# Substitutions in an antibody against a helix-turn-helix protein

Target, a DNA-binding helix-turn-helix protein from Clostridia: MNDPGKYLKSFRKQLKLGVKAVYAKTGVGDSTIRRIEEGATKYPHASQLKVLANFYGIDLIELYKAYGYLDDEDIKRKTVFFDNSELLTDEAIASIQGLINQLTEKGIQ

Starting antibody Fv: VH: QVQLVQSGAEVKKPGASVKVSCKASGYTSEVDLDHWVRQAPGQRLEWMGDIGPDEDRNGYNQKFKGRVTITRDTSASTAYMELSSLRSEDTAVYYCARSPRLRIASWGQGTLVTVSS VL: DIVMTQSPLSLPVTPGEPASISCRSRQSLQDSFGNNYLAWYLQKPGQSPQLLIYKASNRFSGVPDRFSGSGSGTDFTLKISRVEAEDVGVYYCFQQHDEPFTFGGGTKLEIK

Here is the predicted structure of the unmutated complex.
């Protein structure tokens, strides 16, 4: 995503919101919103981005990646949850990890 | 999941106005837009306009040239569409729909408005 | 207004066979971020429209995986890998790139 400030502005416009209305609903100041949208604030506070992303319904992880707060290595692990996985012993986890490694090294799907 | 229930069918004479209501229940969001779409018999769907949380920023299809007014009563979780100066060509089923902007997925059951002399 | 053209207008299909519906817009529906503001709806007889695909290729929750959308810019396709009797109805493409938002003319899918 290029220009995350313009992206946020595009979403606000699609939701038909003025910056004052966003301020009234979120507490993020309208001048702060304008500076974020225009790119004048290079590294907006992560909490402000979270509030705006939740309000607009934007994928927060993709937004943080666009600002460089996260990269693919930070979120690279795909999380697969199995029922009762929290009950596994360390030995069982190691065995399952070994099978996963074998299957993924060969490109087996 | 939001459910939308519209007001009942109406029969109107040319020149009259009709106001259709759309009551939302279930989970809703402050940023959801309420859209109005109509479908004349045998015709394609036609977007009429929408309303969001900022009432000064309604979108309208200019085809209707100010004959359509869309309003929202947030305390009643109800949106309204009023179409004035009715013509026989306005005979259609009128739908409300709600969603985050990019996924219009919750639709009312439709309201038949018949305009005849 | 962005004119949306669908083809075919009528699509008789033998159950179990694939179907393909084309939608073409006169203007690009792609924004500078690569999003394509194109949705597909199915309107079954006597029912309200139901969303199948949004942003050209994203299947809406609960929609069977035999439905898939593809395309970008001005040319979009909805595919049904194996048509079932419950798929009968009129399919519409819909753009939300520029107001007024506009629908295609519809494609009536029928079992032959």

The site centers on the target's K16–G18 loop and nearby helical residues, including Y7, F11, L15 and F55. Numbering is sequential along each chain. All structures and binding effects here are computed, not measured. Each variant is made from, and compared with, the best design so far, called the parent sequence.

## Variant 1

Is heavy-chain V31I + light-chain F33L worth synthesizing for tighter binding?

Result: Probably not; predicted binding is about the same. Isoleucine adds target L15 and Y56 to valine's F55 contact, while leucine keeps target Y7 but loses M1 and K6. Gain and loss may cancel.

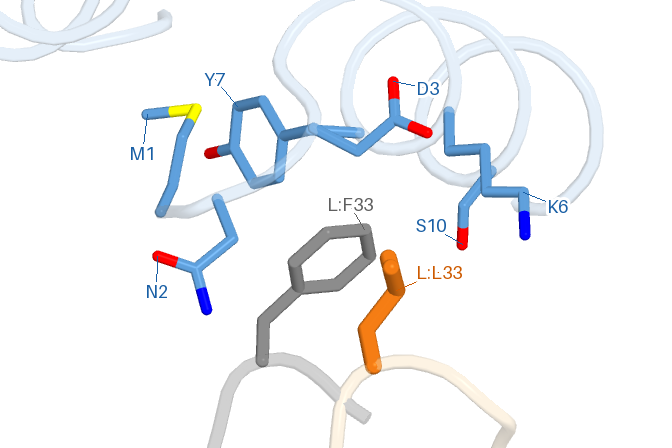
Light-chain F33L, old side chain gray and new orange, with target residues including M1, K6 and Y7 in blue. Throughout, dashed lines are the polar contacts of just the one model drawn; some don't hold up in repeat predictions, and the text doesn't count them.

## Variant 2

Does heavy-chain L33Q + D50Q disrupt association with the target?

Result: No, modelled association is essentially unaffected. Q33 gains a hydrogen bond to the target L15 backbone, while Q50 touches target K16 without aspartate's salt bridge. The remaining bridge, from light-chain E99, may suffice.

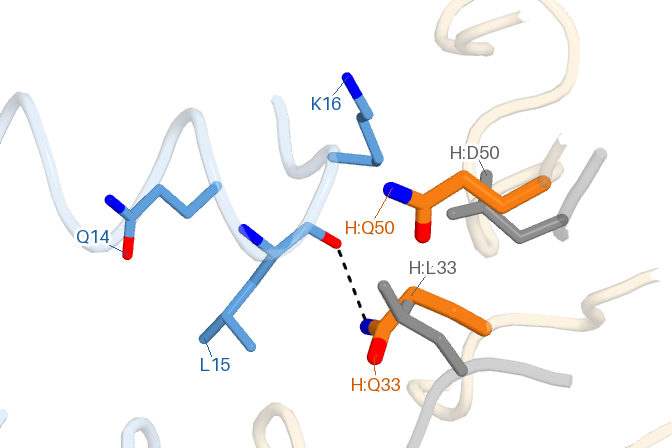
Heavy-chain L33Q + D50Q with target Q14, L15 and K16.

## Variant 3

Does heavy-chain D54P + G59Y hold the target more firmly?

Result: No, far less firmly in the prediction, with no reliable placement. D54 originally contacts target L17 and A21 and hydrogen-bonds to the G18 backbone. Proline's side chain cannot make that bond, though tyrosine's bulk near target K16 could also matter.

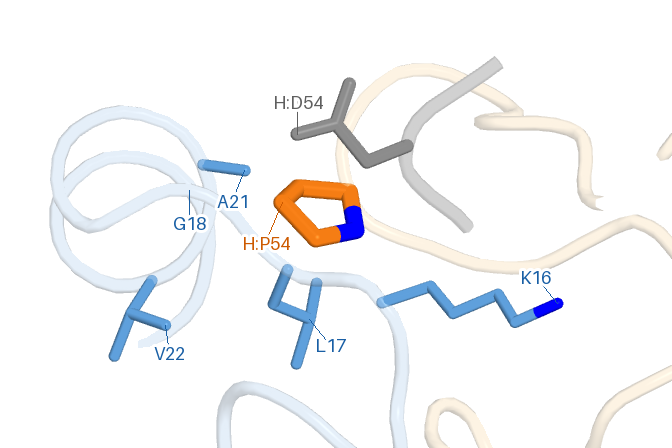
Heavy-chain D54P overlaid on the parent complex, with target L17, G18 and A21.

## Variant 4

Is heavy-chain D50G + light-chain E99I worth making?

Result: No, it is predicted to bind far worse, and its docking is uncertain. Both acids that pair with target K16 are gone, probably leaving the lysine's charge uncompensated.

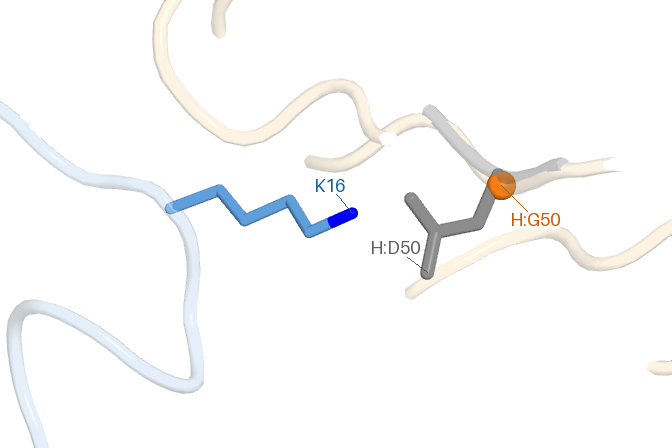
Heavy-chain D50G overlaid on the parent complex, with target K16.

## Variant 5

Does heavy-chain D54N + R101P disrupt association?

Result: Yes, severely in the model, leaving no dependable binding geometry. Asparagine removes the charge beside target G18, and proline replaces an arginine resting against target L15. Either lost interactions or a distorted CDR-H3 could be responsible.

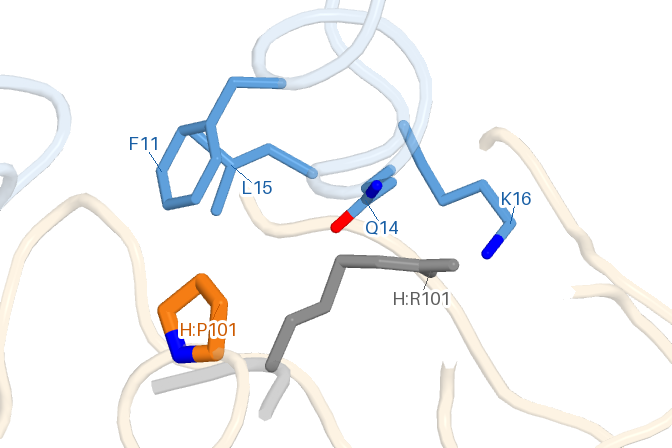
Heavy-chain R101P with target F11, Q14 and L15.

## Variant 6

Is the target bound more firmly with heavy-chain R57Q + light-chain E99D?

Result: No, the predicted hold is weaker. Glutamine keeps arginine's contacts with target K16 and L17 and adds G18, while the shorter acid still pairs with K16. These contacts do not explain the decline.

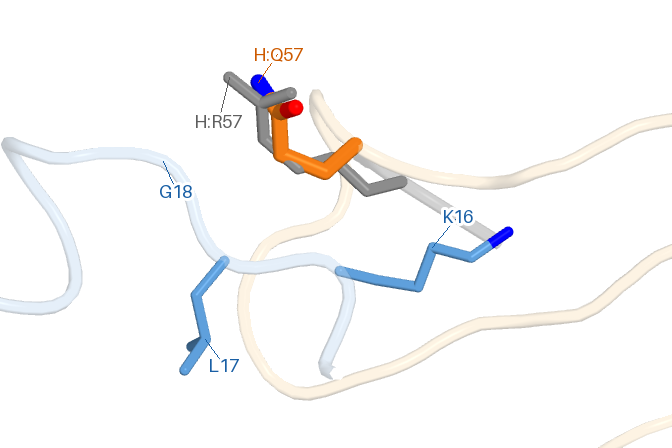
Heavy-chain R57Q with target K16, L17 and G18.

## Variant 7

Does heavy-chain L33T + light-chain Y37R merit synthesis?

Result: No, it is expected to bind worse, and cannot be placed reliably. The original leucine only grazes the target, whereas the tyrosine lies against target Q14 and hydrogen-bonds to it. Losing that ring is a plausible, unisolated cause.

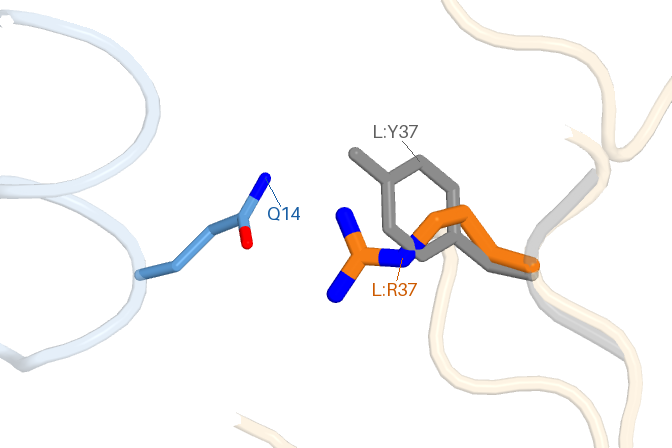
Light-chain Y37R overlaid on the parent complex, with target Q14.

## Variant 8

Does heavy-chain N58T + light-chain Y37W disrupt association?

Result: No, predicted association improves, and this becomes the parent sequence. Tryptophan trades tyrosine's target Q14 contacts for packing against F11, and light-chain D31 gains a hydrogen bond to target Y7. Heavy-chain position 58 still only brushes target K16, so the aromatic pairing seems the likelier contributor.

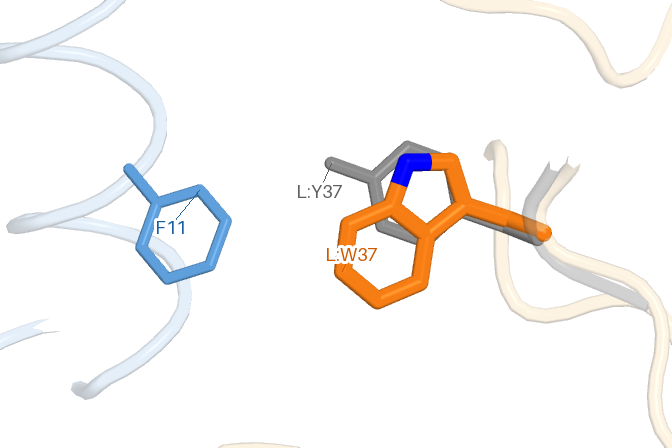
Light-chain Y37W with target F11, the earlier binder overlaid on the new complex.

## Variant 9

Does light-chain F33R + N35R give a firmer hold?

Result: No, the computed hold is far weaker. In this parent, F33 nestles among target Y7, I58, E62, L63 and A66. R33 hydrogen-bonds to target N2 and the E62 backbone but loses I58 and L63. R35 makes little contact, and light-chain D31 lets go of target Y7. Positive charge may suit this largely hydrophobic patch poorly.

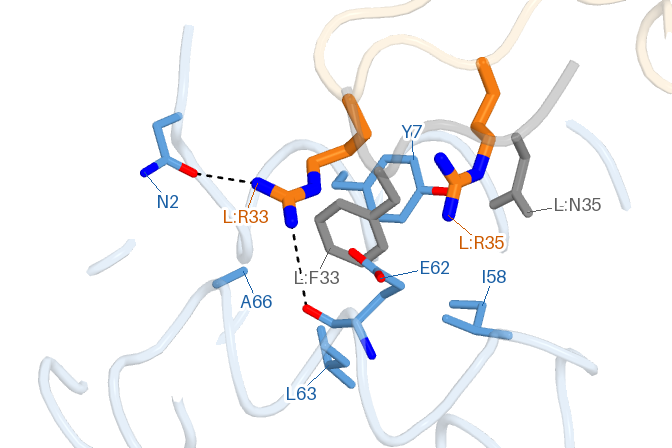
Light-chain F33R + N35R with target Y7, I58, E62 and L63.

## Variant 10

Is heavy-chain R57H + G59K worth synthesizing?

Result: No, predicted binding is far worse, with no trustworthy docking. Histidine replaces an arginine lying along target K16 and L17, while the new lysine may repel K16.

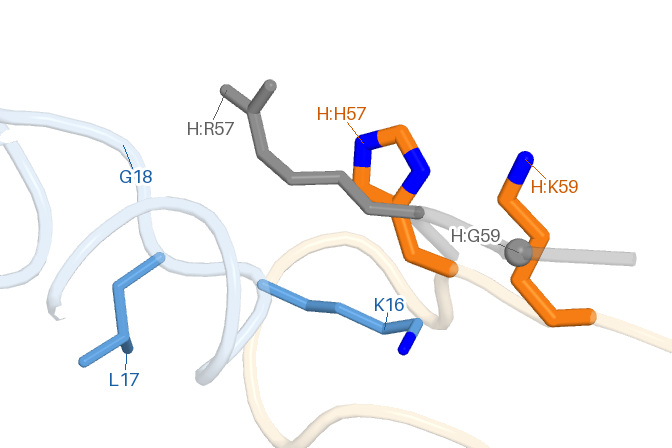
Heavy-chain R57H + G59K with target K16, L17 and G18.

## Variant 11

Does heavy-chain T28D + P100H interfere with association?

Result: No, modelled association improves, and both substitutions join the parent sequence. Neither position touches the target consistently, before or after, so contacts leave the gain unexplained.

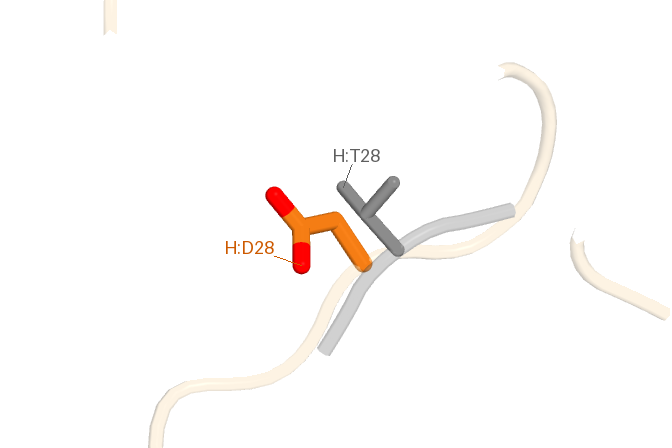
Heavy-chain T28D, with no target residue close enough to draw.

## Variant 12

Does heavy-chain D56G + R103I leave the target bound more firmly?

Result: Yes, more firmly by prediction, and both are carried forward. Neither the old nor the new residues make lasting target contact. An indirect effect on loop shape is possible.

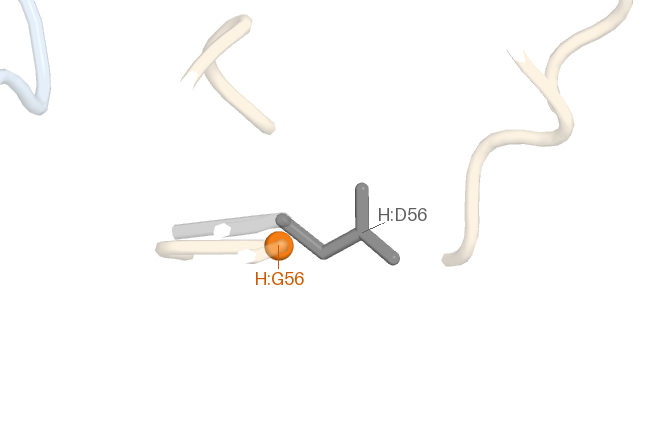
Heavy-chain D56G, with no target residue within drawing range.

## Variant 13

Is heavy-chain E30D + G59L worth making for tighter binding?

Result: Probably not; computed binding looks unchanged. D30 keeps glutamate's contacts with target K25 and F55 and adds a salt bridge to K25. L59, like glycine, only skims target K16, but light-chain E99 loses its bridge there, perhaps offsetting the gain.

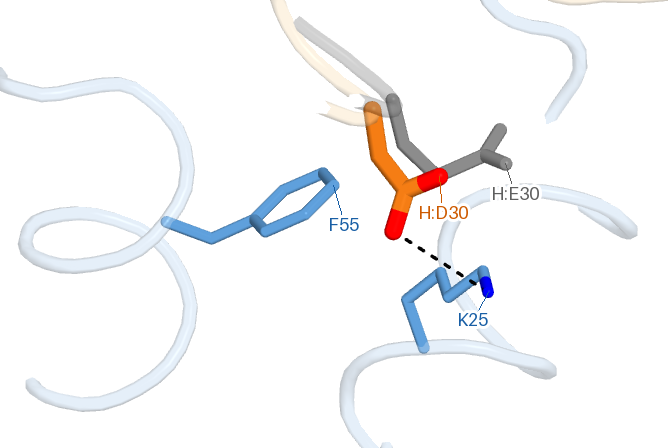
Heavy-chain E30D with target K25 and F55.

## Variant 14

Does heavy-chain G52K + light-chain S32T disrupt association?

Result: Yes, predicted association is far weaker. Both positions gain contact, lysine with target K16 and L17 and threonine with target M1. However, heavy-chain D54 loses target L17, G18 and A21, suggesting that lysine crowds the target loop away from it.

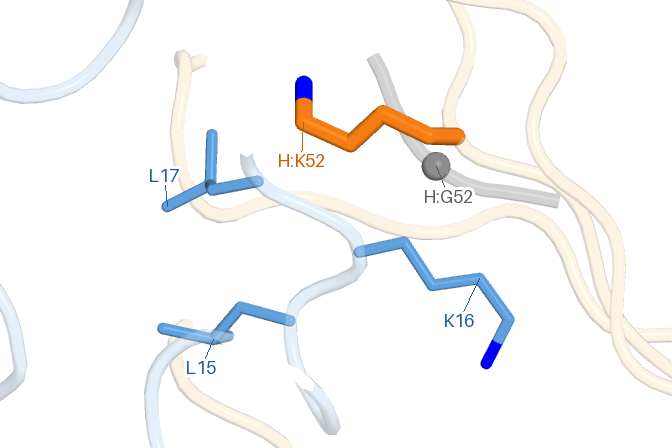
Heavy-chain G52K with target L15, K16 and L17.

## Variant 15

Is the target held more firmly with heavy-chain L33F + P53L?

Result: No, far less firmly in the model, and the arrangement is uncertain. In the parent, L33 fits against target L15 and K16, and P53 against target L17. Larger side chains may not fit here.

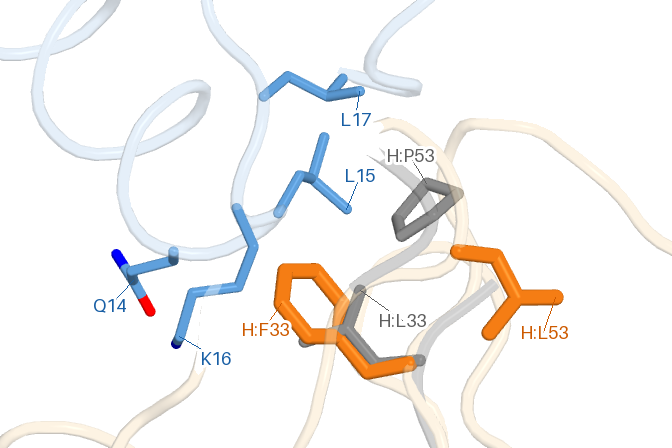
Heavy-chain L33F + P53L overlaid on the parent complex, with target L15, K16 and L17.

## Variant 16

Does heavy-chain R57Y + light-chain F33G merit synthesis?

Result: Probably not; predicted binding is about level. Tyrosine keeps target K16 but loses L17, and glycine gives up phenylalanine's broad packing. Heavy-chain E55 takes over D54's hydrogen bond to target G18. The contacts do not explain why so much lost packing is tolerated.

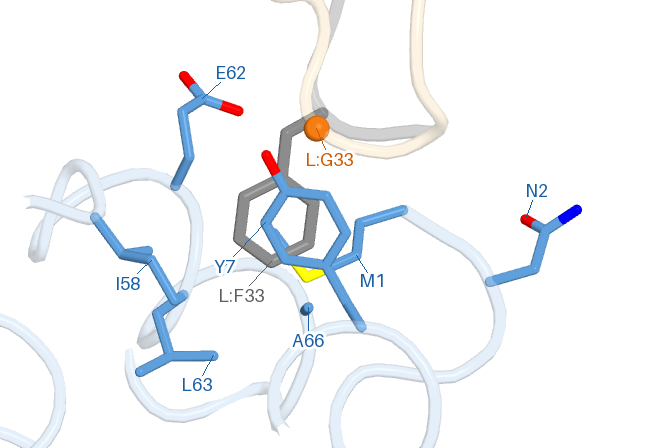
Light-chain F33G with target Y7, I58, E62 and L63.

## Variant 17

Does heavy-chain G59E + light-chain R59Y disrupt association?

Result: No, computed association is much the same. Glutamate, like glycine, hardly reaches target K16 and forms no salt bridge, while the light-chain position still lacks steady contact.

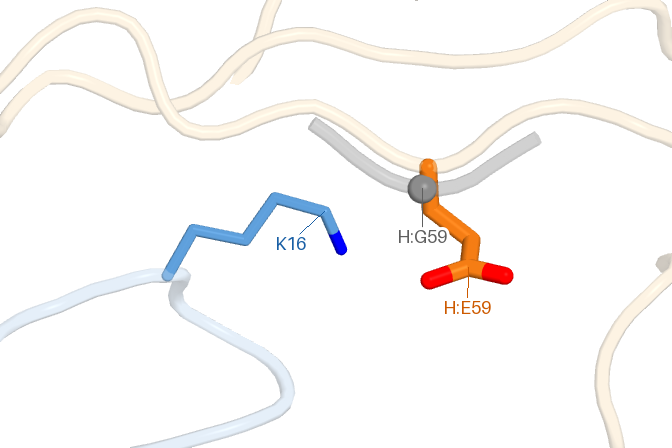
Heavy-chain G59E with target K16.

## What this target wants from a binder

The best design is variant 12, carrying heavy-chain T28D + D56G + N58T + P100H + R103I and light-chain Y37W. It is predicted to bind far better than the starting antibody.

Final sequence: VH: QVQLVQSGAEVKKPGASVKVSCKASGYDSEVDLDHWVRQAPGQRLEWMGDIGPDEGRTGYNQKFKGRVTITRDTSASTAYMELSSLRSEDTAVYYCARSHRLIIASWGQGTLVTVSS VL: DIVMTQSPLSLPVTPGEPASISCRSRQSLQDSFGNNWLAWYLQKPGQSPQLLIYKASNRFSGVPDRFSGSGSGTDFTLKISRVEAEDVGVYYCFQQHDEPFTFGGGTKLEIK

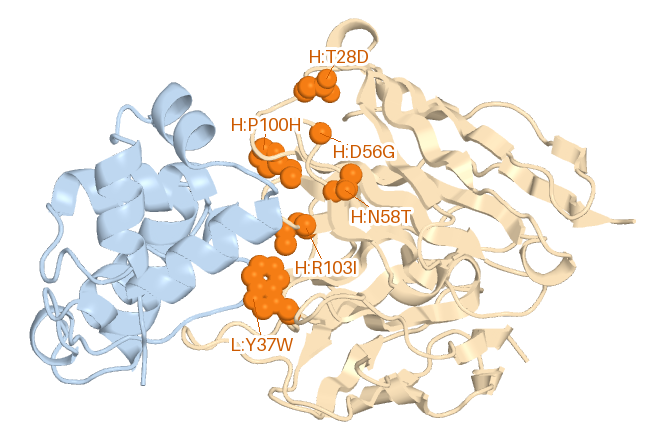
The final complex, target pale blue and binder pale orange, with substituted side chains as orange spheres.

The predictions favor acids at heavy-chain 50 and light-chain 99 around target K16. Variants missing one bridge hold level, but the one missing both acids fares far worse. They also favor keeping heavy-chain G52, P53 and D54 along the target loop, with nonpolar heavy-chain V31, L33 and L102 around target L15.

On the light chain, they favor tryptophan at 37 against target F11, with D31 hydrogen-bonding to target Y7. Light-chain F33 packs widely, yet smaller neutral residues appear tolerable. Substitutions outside the contact surface can help too.

The predictions argue against lysine at heavy-chain 52 or 59, proline at heavy-chain 54 or 101, enlarging heavy-chain 33 and 53 together, and arginine at light-chain 33, 35 or 37. Because every variant pairs two substitutions, each single-position preference remains an inference.